Designing a nanobody against a cyanobacterial DUF732 protein

How does a binder grip a surface that is partly greasy and partly polar? Hydrocarbon side chains can be covered by anything oily of the right shape, but polar groups pulled out of water need hydrogen-bond partners at the proper distance and angle. Our site, a patch of helices and loops on a DUF732 domain-containing protein from Cyanophyceae, poses both problems. Every structure and every effect on binding here is a computer prediction, not a measurement.

The target is: MRRYLLALSFAGCLAIAVPPQVHSQSNVLDPVRPKNSPLAKSMCDQFRKLNAQGISAKSQASISSLASSQGLSYIDADVRTTYVIAIHCSTVF

The starting nanobody is: QLQLVESGGGLVQAGGSMRLSCAASRNIGSYAMGWHRQAPGKQRELVAKIFGTVTDYADSVKGRFTISRDNTKNTVYLQMNSLKVEDTAVYYCAALGYGQEGPYWGQGTQVTVSS

Predicted structure:
Amino acid sequence: MRRYLLALSFAGCLAIAVPPQVHSQSNVLDPVRPKNSPLAKSMCDQFRKLNAQGISAKSQASISSLASSQGLSYIDADVRTTYVIAIHCSTVF
Amino acid sequence: QLQLVESGGGLVQAGGSMRLSCAASRNIGSYAMGWHRQAPGKQRELVAKIFGTVTDYADSVKGRFTISRDNTKNTVYLQMNSLKVEDTAVYYCAALGYGQEGPYWGQGTQVTVSS
Repeated sequence: MRRYLLALSFAGCLAIAVPPQVHSQSNVLDPVRPKNSPLAKSMCDQFRKLNAQGISAKSQASISSLASSQGLSYIDADVRTTYVIAIHCSTVF
Repeated sequence: QLQLVESGGGLVQAGGSMRLSCAASRNIGSYAMGWHRQAPGKQRELVAKIFGTVTDYADSVKGRFTISRDNTKNTVYLQMNSLKVEDTAVYYCAALGYGQEGPYWGQGTQVTVSS
């Protein structure tokens, strides 16, 4: 997991904190949380096609395409993609 | 970046049990971890996966295989019980993380189930 680079203005504290980052994560994952989610199934099919072309479902091109088609930021598309691969897709990595 | 090394494979009689281990080169708490297998002449298939506390299994192994992990040891396990000849395959550990992490694959460990 990557974190945002925290601003150097953190008051003299040298400890590196995990990023702030409150994304509306229930909105990002809720459509794909059910085991039978139609969106998750559609995404898995798309990812299998990418893998058959030698393209990772985690590639920048794949995530950017999903961000556009699903109305998500790049970060949220990466989160949804990673979750769908991890939880739903049986032959995708 | 993330390195995965499988161990624990070998020869076992049908009906037997075996545990596979996958040692990771760093903390795996934020990764989705999976076991895949590839039998001779077949496509690689997902066998089991774990993300957080959520697990899922291929229908062919439900009730016989259990995935677990120990984050303090950076290790994922696959406990395989009631082994069948059709479970014969090379078993691969895999990992995915947020932020363009992965997929990472181990080199695989052979499991051979004799009748």

Residues are numbered sequentially along each chain, not by an antibody scheme. In the starting design, our first running best, binder residues A32 of CDR1 and K49, F51 and V54 of CDR2 cover the target's helical A86 and I87. Binder H36, A94, L96 and W105 surround the target's terminal F93, while CDR3 backbone groups hydrogen-bond to target K58 and D78.

What happens with F51N/Q100E, in CDR2 and CDR3? The variant underperforms by a wide margin in silico, and no reliable pose emerges. Binder F51 lay against target A86 and I87, a surface poorly suited to asparagine, and Q100 grazed target D78, which could repel glutamate. Either edit may be responsible.

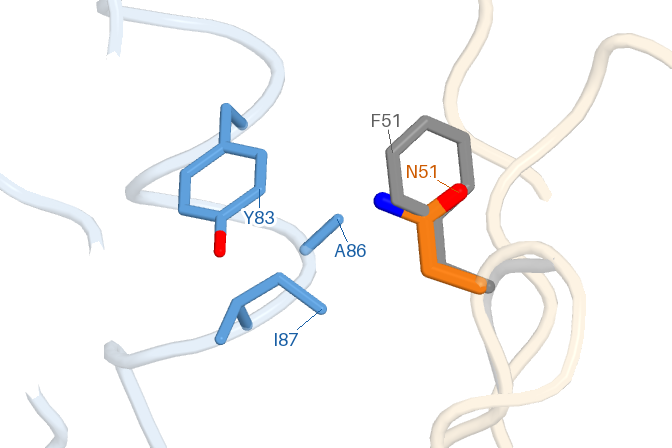
F51N beside target Y83, A86 and I87, with the old side chain gray, the new one orange and target residues blue. Dashes in these pictures mark polar contacts in a single prediction; the text counts only contacts that most of the models share.

How about V54Y/P103T, in the same two loops? The modelled interaction gets stronger, and this variant becomes the running best. Binder Y54 keeps valine's contact with target I87 and adds a hydrogen bond to its backbone. Where proline only brushed target S56, T103 rests on target F93. Binder A32 also reaches F93, and Q100 and G102 gain backbone hydrogen bonds to target K58. Removing proline may let CDR3 settle, but we cannot divide the credit.

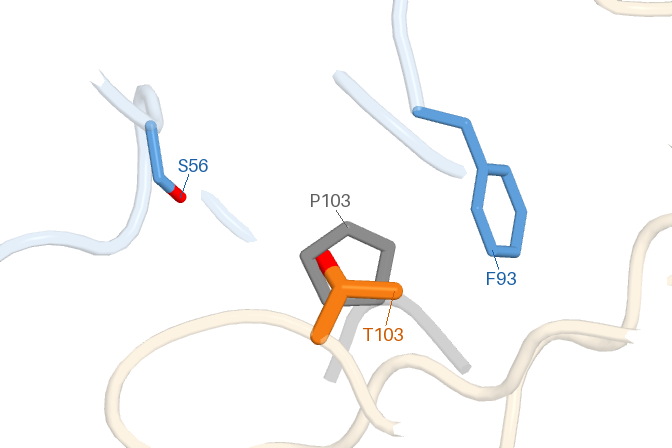
P103T with target S56 and F93.

Does S30T, in CDR1, make a difference? The modelled interaction stays about the same. Neither side chain touches the target consistently, so the added methyl presumably has nothing to cover. S30 stays.

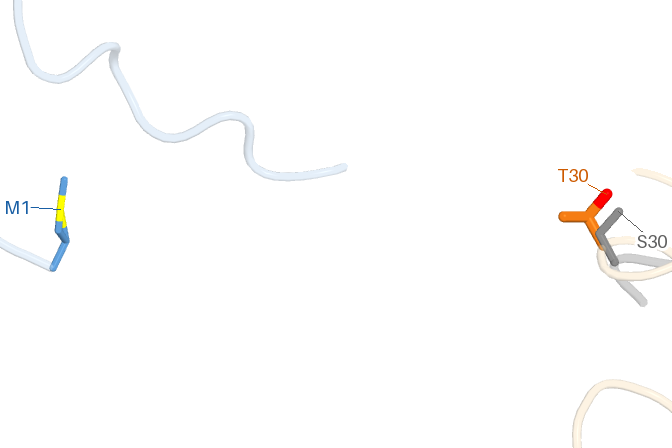
S30T with target M1.

What do you expect from K49F/G99H, in CDR2 and CDR3? This pair underperforms in silico. In the running best, binder K49 hydrogen-bonds to the backbone of target I85 and C89 and leans on F93. Phenylalanine cannot donate those bonds, and in a different pose it meets target T82, Y83 and A86. Binder position 99 switches its backbone bond from target D78 to S56. The new contacts apparently fail to repay the old.

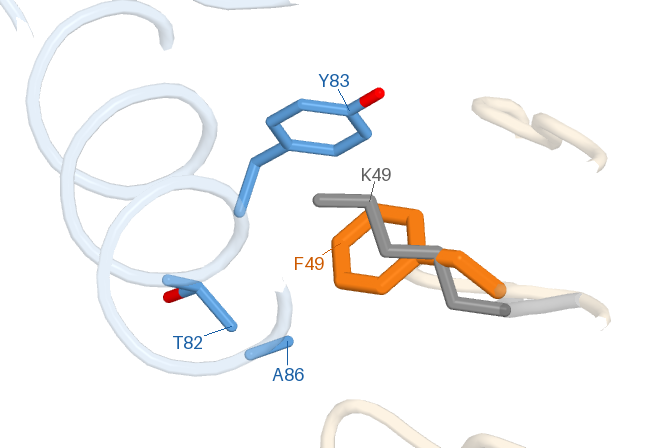
K49F with target T82, Y83 and A86.

And K49R/D56L, both in CDR2? The modelled interaction gets much weaker, with no dependable pose. Arginine keeps the charge, but its broad, flat tip may not fit where lysine meets the target backbone. Binder D56, which skimmed target S90, also turns oily, so arginine is not tested alone.

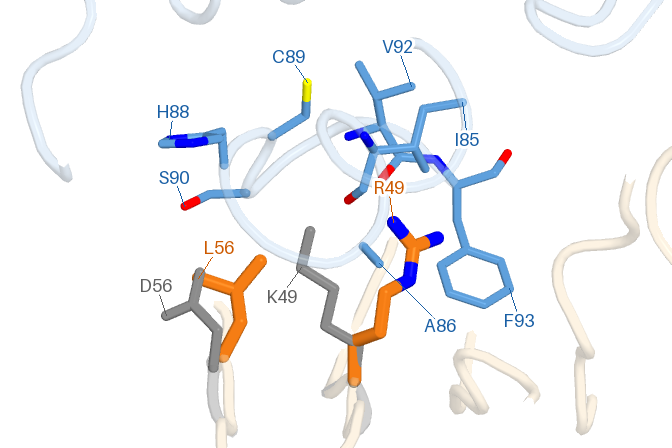
K49R/D56L with target residues including I85, C89, S90 and F93.

Where does S30G/G99F, in CDR1 and CDR3, take us? To a weaker modelled interaction. Binder position 30 still lacks a steady partner. F99 keeps glycine's backbone bond to target D78 and adds packing on I75, but the pose shifts. Contacts appear along target S90 to V92, while binder A32, L96 and Y98 lose their packing on target F93, K58 and V79, respectively. That looks like an unfavorable trade.

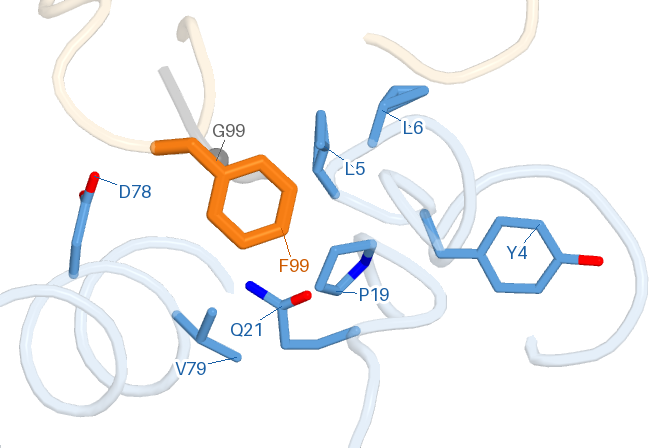
G99F with target residues including D78 and V79.

What if CDR3 takes two tyrosines, G102Y/T103Y? The variant underperforms heavily in silico and cannot be placed with confidence. Binder G102 shared a backbone-to-backbone hydrogen bond with target K58, and T103 touched target F93. Two large rings may crowd this close approach.

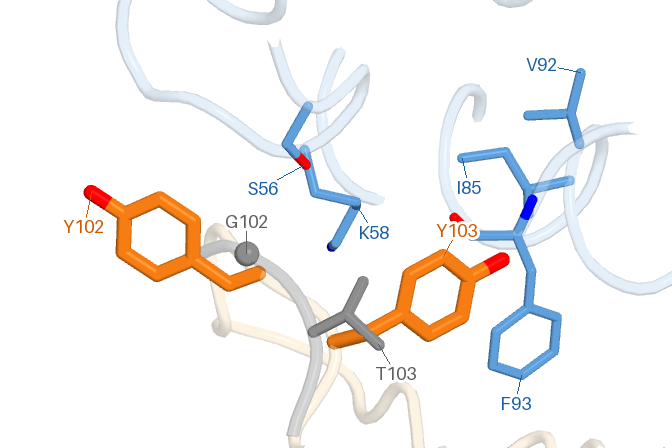
G102Y/T103Y with target S56, K58, I85, V92 and F93.

How does Y54L/E101P, in CDR2 and CDR3, fare? It outperforms the running best in silico, and both edits carry forward. Binder L54 still covers target I87, without tyrosine's hydrogen bond. Binder position 101 moves from target S59 to Y74, whose ring suits proline's hydrocarbon. Binder K49 gains a bond to the backbone of target V92, and binder L46 and D56 meet target T91 and S90, although A32 and T103 ease off target F93. Proline may brace the loop usefully, but neither edit is isolated.

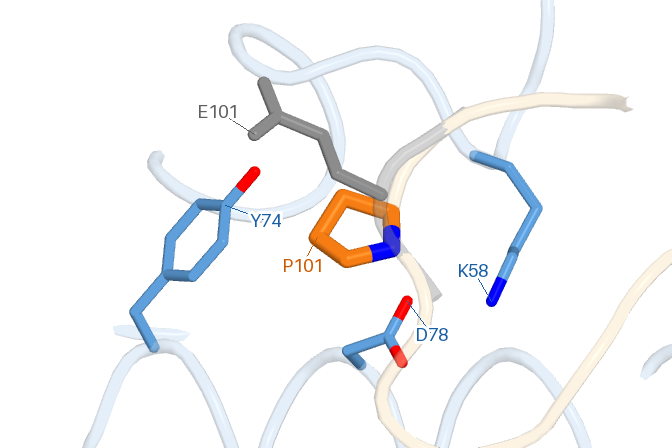
E101P with target K58, Y74 and D78.

What about A94M/Q100D, within CDR3? The modelled interaction weakens sharply, leaving no trustworthy pose. Binder A94 sat against target F93, where methionine may lack room. Binder Q100 made backbone bonds to target K58 and D78, and aspartate would put a negative charge near the latter's carboxylate.

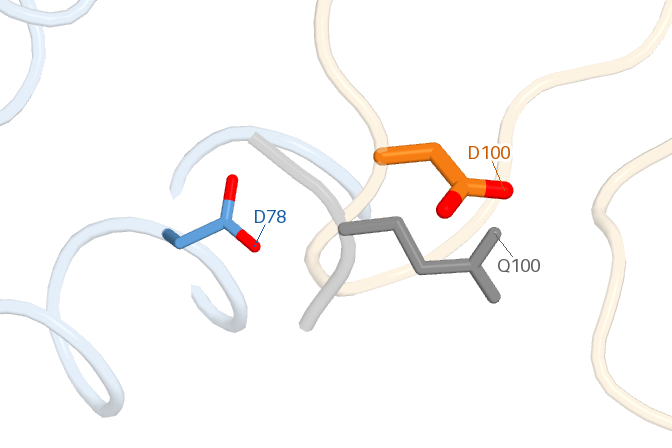
Q100D with target D78.

What does the single CDR1 edit A32L do? It outperforms by a large margin in silico and joins the running best. Alanine scarcely reached target A86 and F93, whereas leucine packs against both and against I85. With only one edit, the credit is clear, and the likely reason is that a longer hydrocarbon fills a hydrophobic gap.

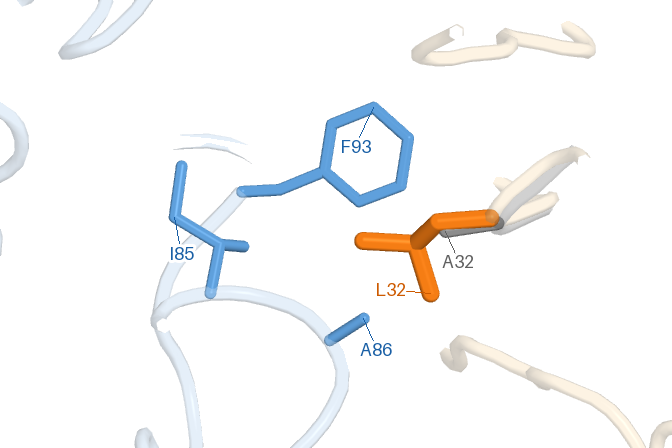
A32L with target I85, A86 and F93.

What follows from K49Y/L96F, in CDR2 and CDR3? A far weaker modelled interaction, in a different pose. Binder K49 bonded to the backbone of target I85, C89 and V92; tyrosine instead hydrogen-bonds to target Y83 and lies against it and I87. Binder position 96 keeps target I85 but exchanges K58 and F93 for A86 and S90. Both positions let go of F93, which plausibly contributes.

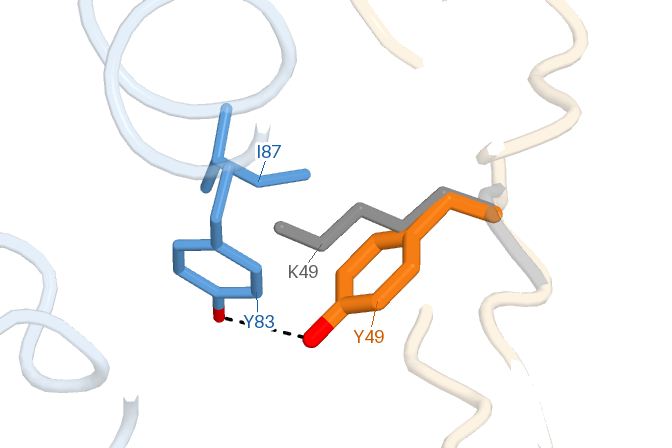
K49Y with target Y83 and I87.

And if the pair is A95W/L96F, both in CDR3? This variant underperforms severely in silico, with no convincing pose. Binder A95 hardly touched target F93, while L96 nestled among target K58, I85 and F93. The rings may overfill that space or disturb the nanobody's own fold.

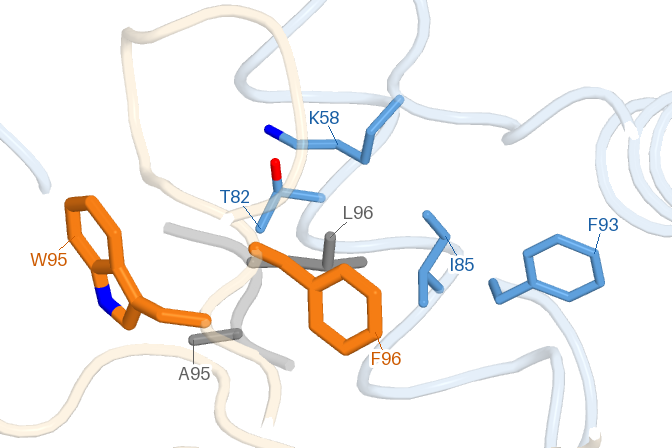
A95W/L96F with target K58, T82, I85 and F93.

What comes of moving the CDR3 proline, through P101H/T103P? The modelled interaction gets weaker. Binder P101 lay across target Y74, I75 and D78; histidine keeps Y74, hydrogen-bonds to it and reaches target Q60. Binder P103 firms up a marginal contact with target F93. Yet binder L32 and Y98 lose target I85 and Y83, and Q100 loses its backbone bond to target D78, suggesting a poorer overall fit.

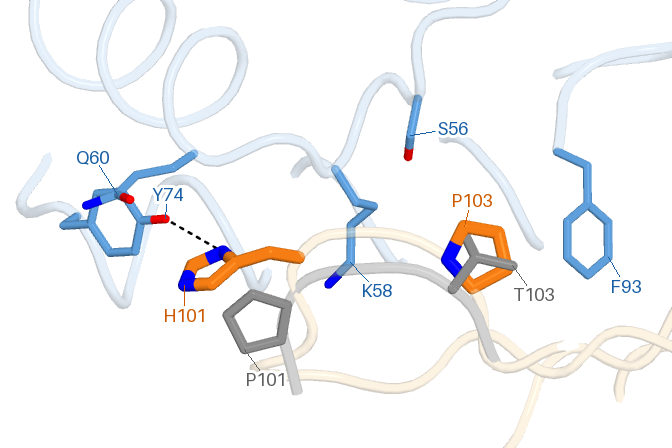
P101H/T103P with target S56, K58, Q60, Y74 and F93.

How does L32V, in CDR1, compare? It performs about equally in silico, and L32 stays. Valine retains target A86 and F93 but misses I85, so covering the first two is probably what matters.

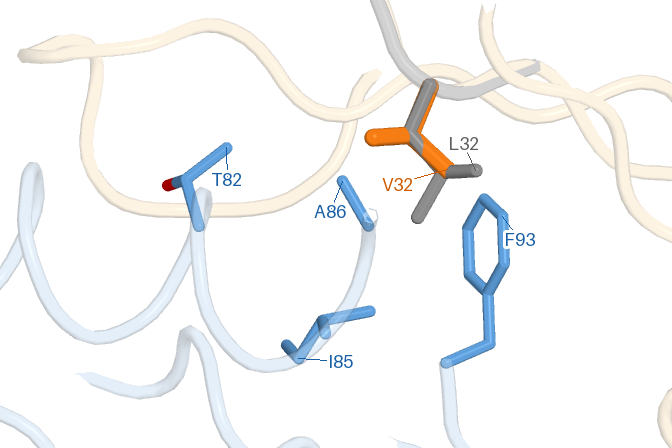
L32V with target T82, I85, A86 and F93.

What is your guess for G102H alone, in CDR3? It underperforms in silico. Glycine's backbone bond with target K58 disappears, and histidine only grazes that residue. The bond probably depends on a closeness or backbone shape that glycine allows.

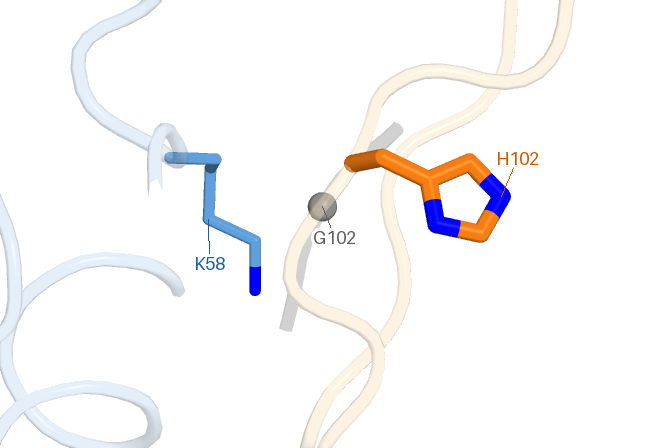
G102H with target K58.

What happens with K49F/Q100H, in CDR2 and CDR3? The modelled interaction becomes much weaker, and the pose is uncertain. Phenylalanine cannot supply lysine's bonds to the backbone of target I85, C89 and V92, and histidine may unsettle the binder backbone facing target K58 and D78.

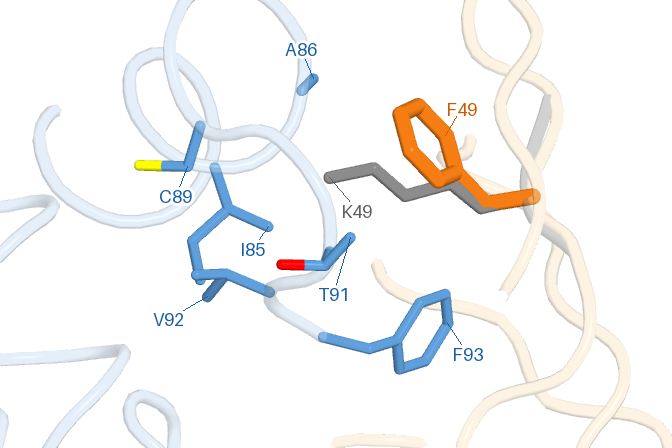
K49F with target residues including I85, C89, V92 and F93.

The best design overall carries A32L/V54L/E101P/P103T and far outperforms the start in silico. Its sequence is: QLQLVESGGGLVQAGGSMRLSCAASRNIGSYLMGWHRQAPGKQRELVAKIFGTLTDYADSVKGRFTISRDNTKNTVYLQMNSLKVEDTAVYYCAALGYGQPGTYWGQGTQVTVSS

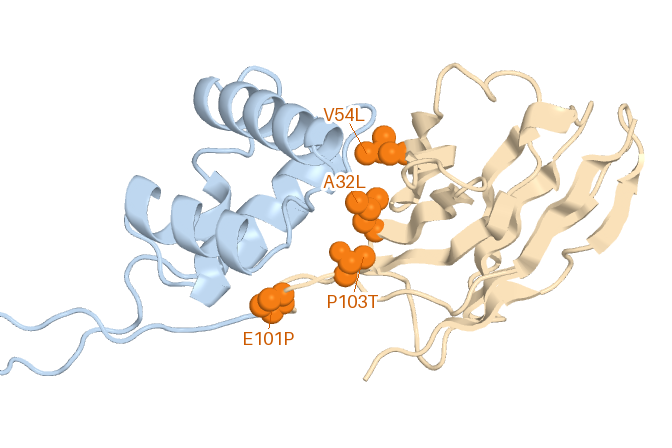
The final complex, with the target pale blue, the binder pale orange and side chains that differ from the start as orange spheres.

So what does this target want? The predictions favor fitted hydrophobic cover for target I85, A86, I87 and F93. The clearest lesson is a medium aliphatic side chain, leucine or valine, at binder position 32. Binder H36, L46, A94 and L96 complete the enclosure of target F93, while F51 and L54 cover target I87. Farther along the target helix lie the rings of binder Y98 and P101.

For the polar groups, the predictions favor lysine at binder position 49, donating hydrogen bonds to the target backbone, and a CDR3 whose own backbone reaches target K58 and D78 through G97, G99, Q100 and G102. They disfavor bulk at binder position 102. On the less certain evidence of paired edits, they also argue against replacing binder K49 or F51, putting an acid at 100, or enlarging 94 to 96 or 99.